Q: The target is the DUF2511 domain-containing protein from Enterobacterales, possibly just one domain of it: MKRLFLLFPLFSLSFQSIAAPIETVSKLQFGDKWAFTREEVMLDCRANQALFVINPSTLVQYPLNDIATEMMRIGKVNAKSLDIILLNDSKNPAQKMSIEPFQQAALALCDKK

The starting design is a 94-residue minibinder: DYIYSDEEVKKLIKEYVNKSQNSDDEEEAKKLRNELFEKIKNNKRVLSLLSKEEKGEYPFKKIVSDLFKGASEEEILLAKIIVKSLKKYVEENQ

Predicted structure:
């Protein structure tokens, strides 16, 4: 369980059809942890904590977690595979960059008022 | 200065999602978003909710969800972007 969100066990209610705000993030903010082929993306947290990365120019959506990936698979969203916009990890080039920092940032959006 | 009802704003959002789904062109997508923005920027309902949100009387999260109940994921996304742009516009023109 995440340290900050152990304080809100009853607040699973924050997912009750409220449209969380989107947030733009950049390579400058994340430095060497930046994972995307673009220098800016938008993050979005939807119902049931479905997480998305969005190209701010085209609005193409990319699932950022398993819930969102399932939404894409069953046709609930018009999205593309996240791997299309992920950089390879320079320290381990057989793998893509970690997306965990962006999952955490996107998830926090569902807790904003 | 035509004032769109909540149902008319929902129809506009749906229309513009459909239009942009038929376009891969970044310039066309940007043009469509700008056209939609221009149509709703003077909507008194949206402006009233943004005023209440600024005063802490209405959460930002609810502006989109209350206006677009039952809308698709793409319609909600577009609505979030337009409402955020309108909030920025109002702040800059105060």
């Amino acid at each position: 369980m995440k340290r900050l969100f152990l304080l809100f066990p009853l607040f699973s209610l924050s997912f009750q059809s409220i449209a969380a705000p989107i947030e733009t993030v950049s390579k400058l903010q994340f430095g060497d942890k930046w994972a995307f082929t673009r220098e800016e993306v938008m993050l979005d947290c939807r119902a049931n904590q479905a997480l998305f990365v969005i190209n701010p120019s085209t609005l193409v959506q990319y699932p950022l977690n398993d819930i969102a990936t399932e939404m894409m698979r069953i046709g609930k969203v018009n999205a593309k595979s996240l791997d299309i916009i992920l950089l390879n990890d320079s320290k381990n080039p057989a793998q893509k960059m970690s997306i965990e920092p962006f999952q955490q940032a996107a998830l926090a959006l569902c807790d904003k008022k | 200065d035509y004032i769109y009802s909540d149902e008319e704003v929902k129809k506009l959002i749906k229309e513009y999602v459909n239009k942009s789904q038929n376009s891969d062109d970044e310039e066309e997508a940007k043009k469509l978003r700008n056209e939609l923005f221009e149509k709703i920027k003077n909507n008194k309902r949206v402006l009233s909710l943004l005023s209440k949100e600024e005063k802490g009387e209405y959460p930002f999260k609810k502006i989109v969800s209350d206006l677009f109940k039952g809308a698709s994921e793409e319609e909600i996304l577009l609505a979030k972007i337009i409402v955020k742009s309108l909030k920025k516009y109002v702040e800059e023109n105060q």

Where does it sit?

A: Binder helix 5 lies across target I22, M42, I54 and L59, beside the charged D44 and R46. Helix 4 meets target A19 to P21 and the C-terminus, while helix 2 meets target S57 to L59. All structures and outcomes here are computed, and none is confirmed by experiment.

Q: What does the first step, R33->L with K61->N, do?

A: Binder R33 hydrogen-bonds to the target's S57 backbone and touches L59; binder K61 lies along target A19 to P21 and bonds to the C110 and K112 backbones. The pair ranks lower, so the start remains the template, the design that changes build on. The pose shifts, with L33 against target T58 and L59 and N61 only grazing A19. Asparagine may be too short here.

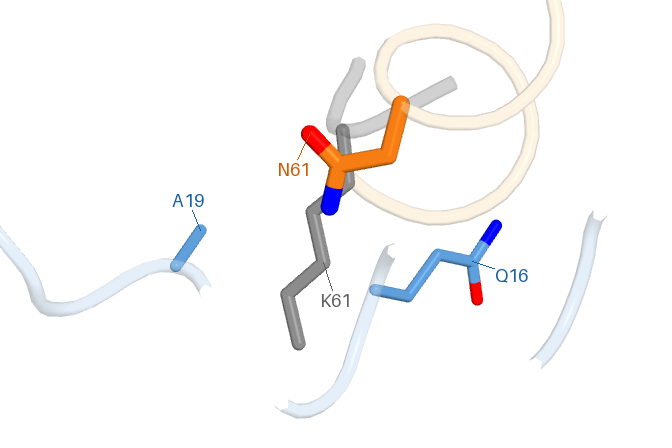
K61->N near target Q16 and A19, with the old binder overlaid on the new pose, the old side chain gray, the new one orange and the target blue. Dashes in these pictures mark polar contacts in a single prediction; the description keeps to bonds found in a majority of the models.

Q: What about R33->V with L77->H?

A: R33 holds the target's S57 backbone, and L77 rests on target I54 and Q61. Predicted affinity increases greatly, and this becomes the template. In a shifted pose, V33 fits against target S57 to L59, while H77 hydrogen-bonds to target D44 and leans on R46. Binder S20 and Q21 also gain backbone bonds. Histidine plausibly suits that charged patch, though neither change can be credited alone.

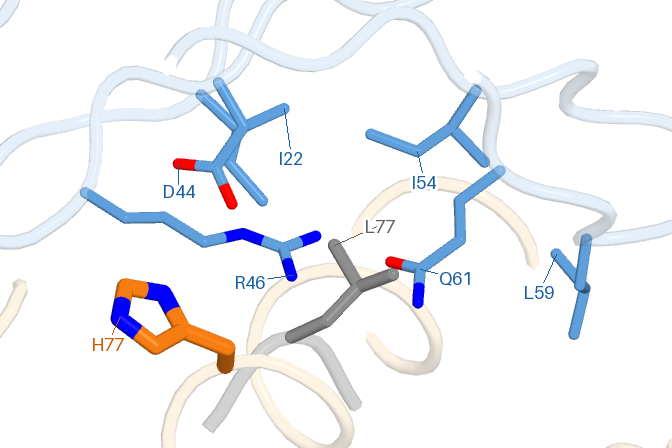
L77->H among target D44, R46, I54 and Q61.

Q: And binder K80->Q?

A: The lysine forms a salt bridge with target D44, bonds to the A20 backbone and touches I22. Glutamine is superior by the score and is kept. It gives up the bridge but bonds to the backbones of both target A20 and I22, probably because an amide can both donate and accept hydrogen bonds.

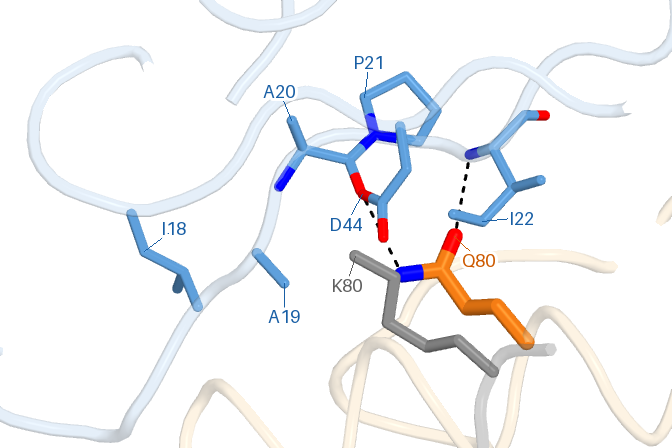
K80->Q beside target A20, I22 and D44.

Q: How do Q21->E and S23->T fare?

A: Q21 touches target V60 and N78 and bonds to the target's Q61 backbone; the S23 backbone bonds to target K80. The calculation disfavors the pair. T23 keeps its bond, but E21 is left with only target N78. Glutamate lacks the amide's hydrogen donor, which may explain the lost bond to target Q61.

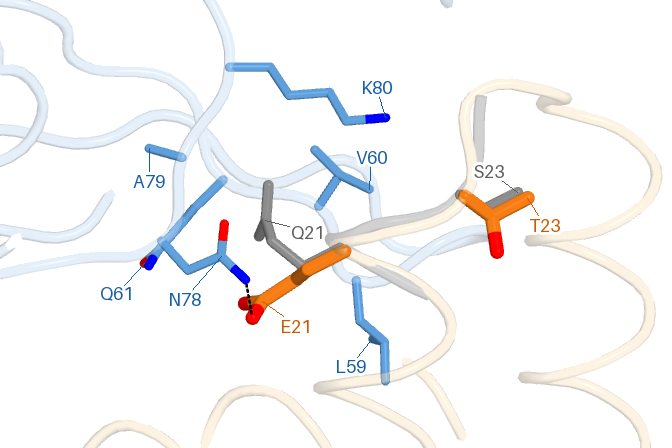
Q21->E and S23->T near target V60, Q61, N78 and K80.

Q: What happens with S20->L?

A: The serine hydrogen-bonds to the target's T58 backbone. By the model, the leucine version is far less likely to bind. L20 touches target T58 and L59, but that bond is gone, as is the one from binder N22 to target N78. Added nonpolar contact apparently cannot replace a small, well-placed hydroxyl.

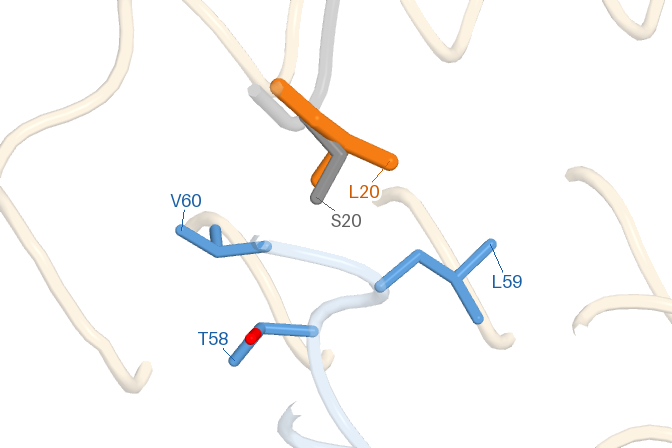
S20->L beside target T58, L59 and V60.

Q: Suppose K61->N comes with S85->M?

A: In this template K61 only skims target Q16 and I18, while S85 bonds to the target's P56 backbone. The result is inferior by the score. N61 stays marginal, M85 finds no lasting partner, and binder K88 loses its salt bridge to target E40. Losing the serine's bond is a plausible cause.

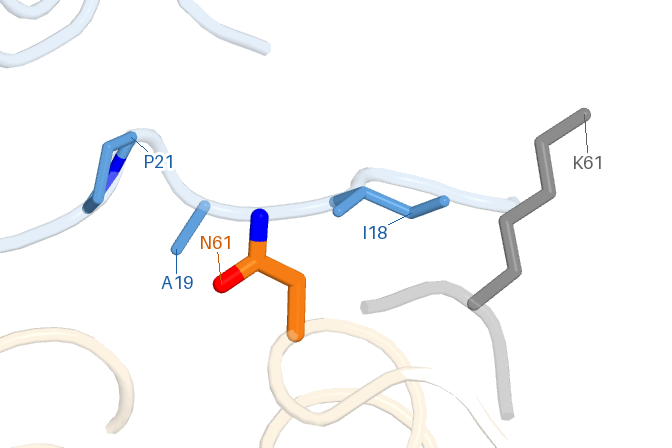
K61->N near target I18, A19 and P21, with the old binder overlaid on the new pose.

Q: What of E73->W with I81->L?

A: E73 touches target A19 and pairs with K113; I81 sits on target I22, M42 and I54. Predicted affinity decreases. W73 trades the salt bridge for contact with target R46, and L81 no longer reaches target M42. Either loss could be responsible.

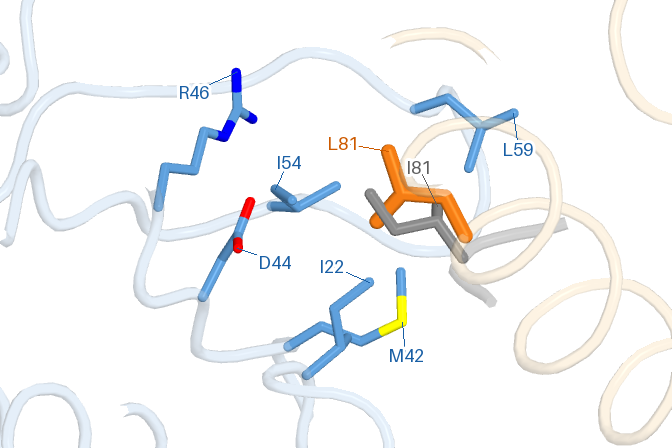
I81->L among target I22, M42 and I54.

Q: And N22->R with I81->Q?

A: N22 hydrogen-bonds to target N78, and I81 covers that same nonpolar patch. The ranking is about level, so the template stays. R22 only brushes target N78, though binder N18 picks up a bond there. Q81 retains all three of isoleucine's partners, hinting that coverage matters more than strict hydrophobicity.

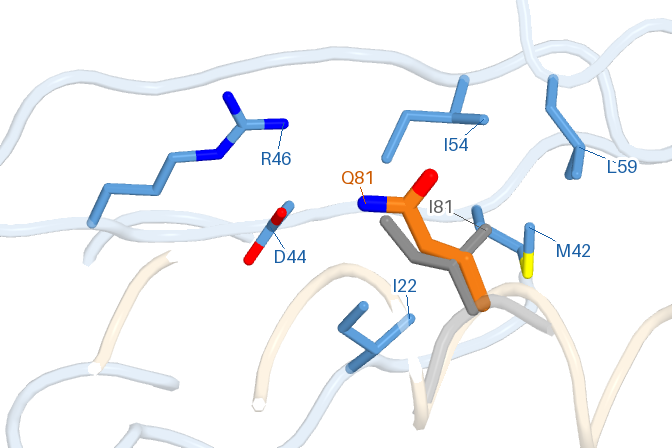
I81->Q among target I22, M42 and I54.

Q: What comes of Y58->E with K61->Q?

A: Y58 has no stable contact, and K61 just grazes target Q16 and I18. The calculation favors this pair, and both changes enter the template. Binder Q61 lies along target A19, A20 and P21 and bonds to the K112 backbone. E58 remains off the interface, so the glutamine seems the likelier cause, although the step doesn't isolate it.

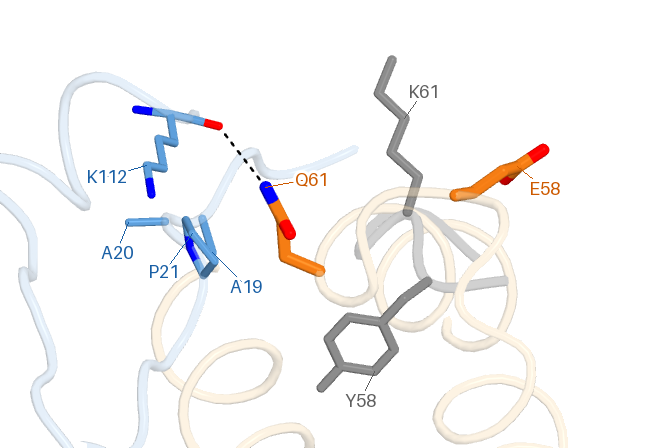
K61->Q and Y58->E with target A19, A20, P21 and K112, the old binder overlaid on the new pose.

Q: How does K30->Y compare?

A: K30 rests against target S57. Predicted affinity is essentially unchanged, and the change is not kept. Tyrosine touches the same serine, suggesting that this contact doesn't depend on charge.

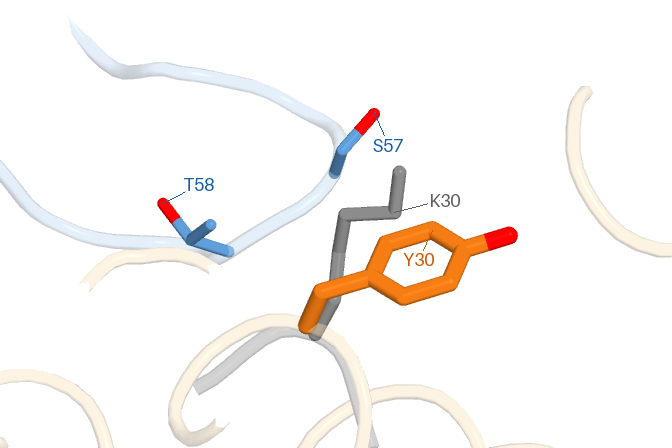
K30->Y beside target S57 and T58.

Q: And L36->F?

A: L36 sits at the fringe of target L59. The two designs are comparable by the score, so leucine stays. The ring also only brushes L59, probably lying too far out for extra bulk to matter.

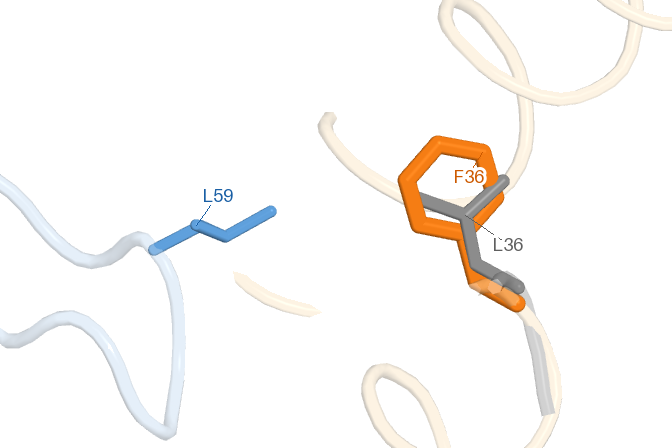
L36->F near target L59.

Q: What do S65->D and K84->D do together?

A: S65 hydrogen-bonds to target Q16 and the S17 backbone, and K84 lies on target I22. The model makes this variant less likely to bind. D65 has no lasting contact, D84 moves to target M42, and binder Q61 loses target A20 and P21. Short, charged aspartate may replace neither a hydroxyl donor nor lysine's long carbon chain.

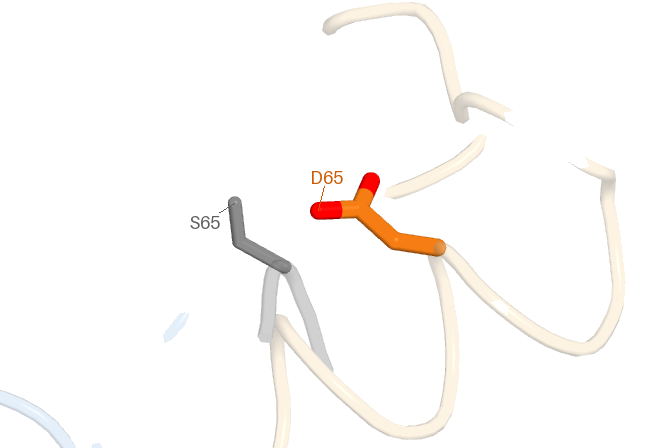
S65->D with the old binder overlaid on the new pose and no target residue near enough to draw.

Q: How about N22->L with S85->Y?

A: N22 bonds to target N78, and S85 to the target's P56 backbone. This step ranks lower. L22 touches N78 without bonding, while Y85 bonds to target E40 and lies on M42 and P56. Binder H77 also loses target A20 and R46, so the large ring may be nudging helix 5.

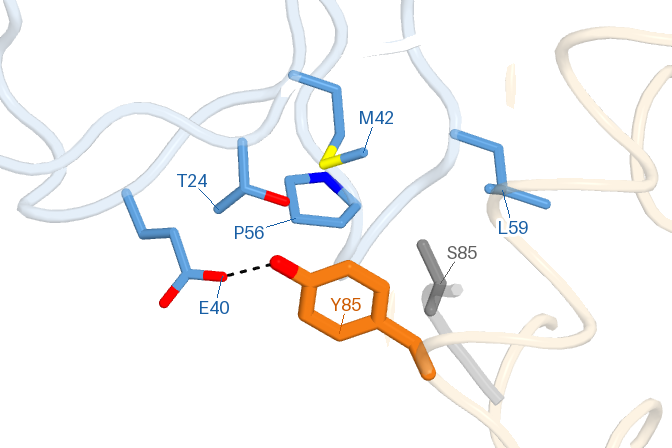
S85->Y among target E40, M42 and P56.

Q: What follows from V33->A with I82->A?

A: V33 nestles against target S57 to L59, whereas I82 hardly reaches L59. The pair is disfavored by the calculation. A82 stays marginal, A33 loses its contacts, and the pose shifts, breaking bonds to target N78 and K80. Valine's bulk probably helps seat the binder.

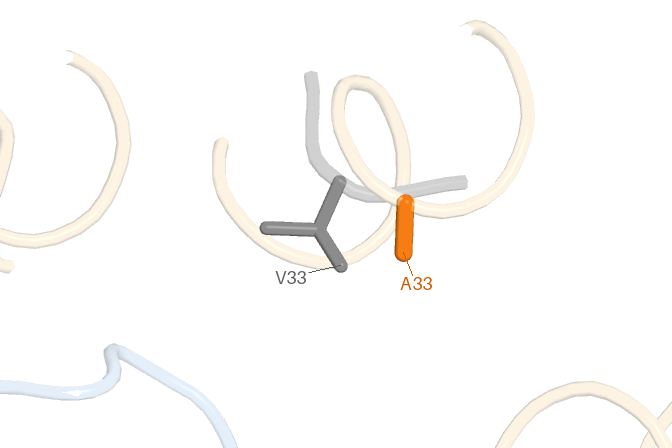
V33->A with the old binder overlaid on the new pose and no target residue within drawing range.

Q: And S65->T?

A: The serine makes hydrogen bonds with target Q16 and S17. The calculation has no clear preference, and serine stays. Threonine only skims both residues, so those bonds appear dispensable. The earlier aspartate pair may therefore have suffered from added charge or from the change at binder position 84.

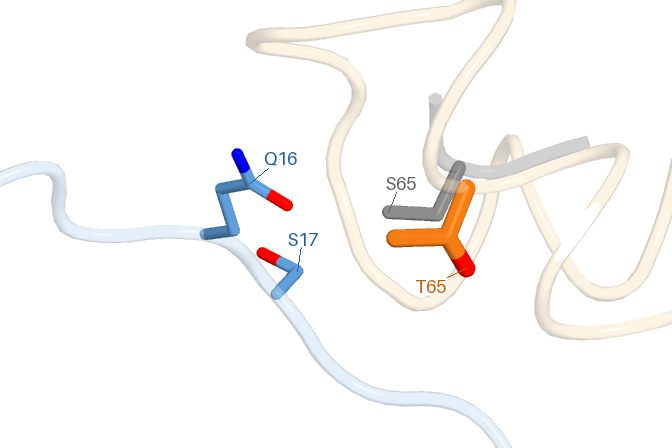
S65->T beside target Q16 and S17.

Q: What about E26->M with K84->F?

A: E26 forms a salt bridge with target R38, and K84 rests on target I22. Predicted affinity decreases sharply. M26 makes only glancing contacts, although F84 covers target I22 and M42. Binder E73 also loses its bridge to target K113, and binder E92 comes near the like-charged target E40. Poorer electrostatics likely outweigh the added packing.

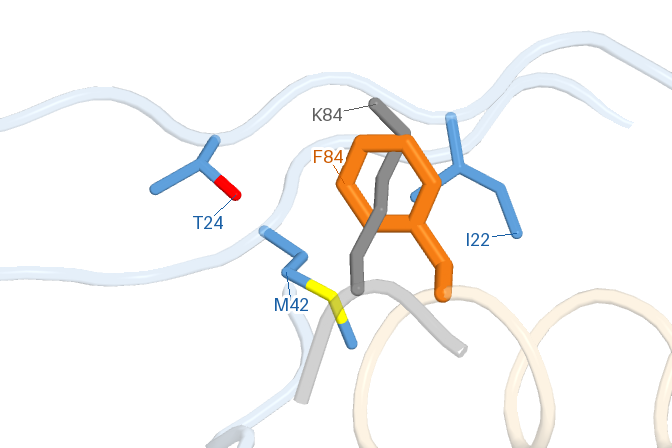
K84->F among target I22, T24 and M42.

Q: How do binder Q61->L and H77->E fare?

A: The glutamine spans target A19 to P21 and bonds to the K112 backbone; H77 bonds to target D44 and touches A19, A20 and R46. The variant is inferior by the score. L61 loses the backbone bond. E77 gains a salt bridge with target R46 but sits close to D44, where repulsion may cancel the benefit.

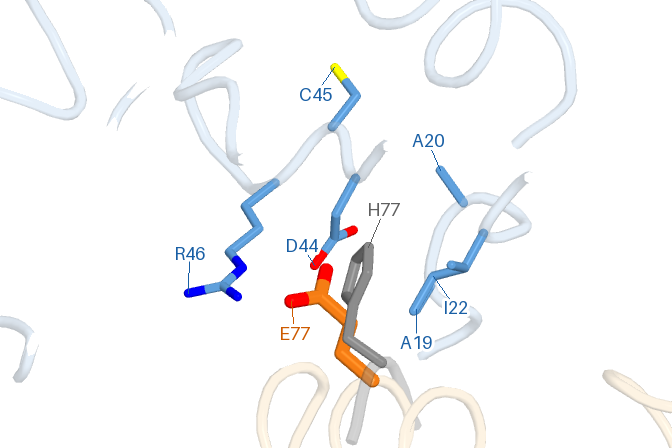
H77->E near target A19, D44 and R46.

Q: What does D66->T do?

A: D66 has no persistent partner on the target. The design ranks about the same, and the template holds. Threonine merely grazes target Q16, consistent with a peripheral position.

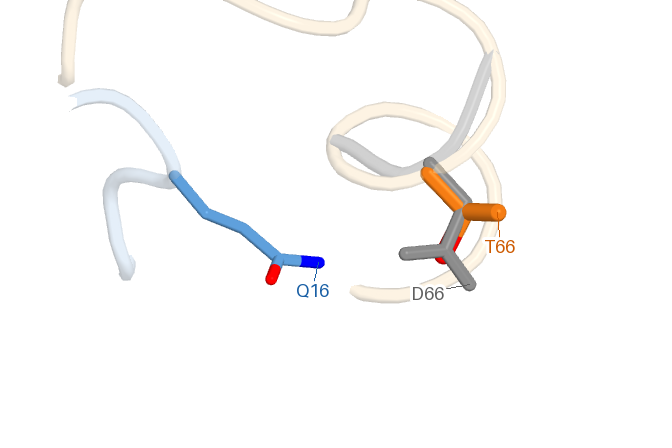
D66->T near target Q16.

Q: And binder Q21->L with Q61->M?

A: Q21 touches target V60 and N78 and bonds to the backbone of the target's own Q61; binder Q61 bonds to the target's K112 backbone. The calculation strongly disfavors the pair. L21 moves to target N78, A79 and K80, and M61 still touches target A19 and P21, but neither side chain keeps its hydrogen bond. Losing both amides is the likely cost, in unknown shares.

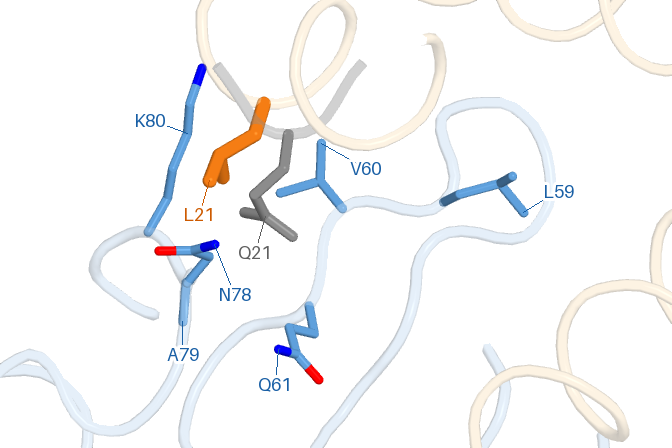
Q21->L among target V60, Q61, N78, A79 and K80.

Q: Which design ranks highest overall?

A: The template carrying R33->V, Y58->E, K61->Q, L77->H and K80->Q ranks far above the start and has a confidently predicted interface. Its sequence is: DYIYSDEEVKKLIKEYVNKSQNSDDEEEAKKLVNELFEKIKNNKRVLSLLSKEEKGEEPFQKIVSDLFKGASEEEIHLAQIIVKSLKKYVEENQ

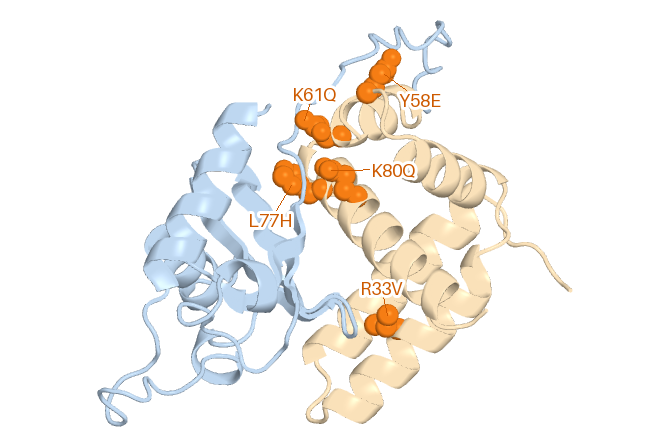
The whole final complex, with the target pale blue, the binder pale orange and side chains that differ from the start as orange spheres.

Q: So what does this target want from a binder?

A: The predictions favor neutral polar side chains that hydrogen-bond to its exposed backbone: small serines at binder 20 and 85 for target T58 and P56, and longer glutamines at binder 21 for target Q61, at 61 for target K112, and at 80 for target A20 and I22. The evidence is cleanest at binder 20 and 80, each changed alone.

They also favor histidine at binder 77 beside target D44 and R46, valine at 33 against target S57 to L59, and a side chain at 81 that covers target I22, M42 and I54, as isoleucine and glutamine both do. Binder E26 and E73 appear worth keeping for their salt bridges to target R38 and K113, while binder 30, 36, 65 and 66 each tolerate the single change tried.

The predictions disfavor designs that swap the key backbone bonds for nonpolar bulk, shrink binder 33 to alanine, give up those two salt bridges or put an acid beside target D44.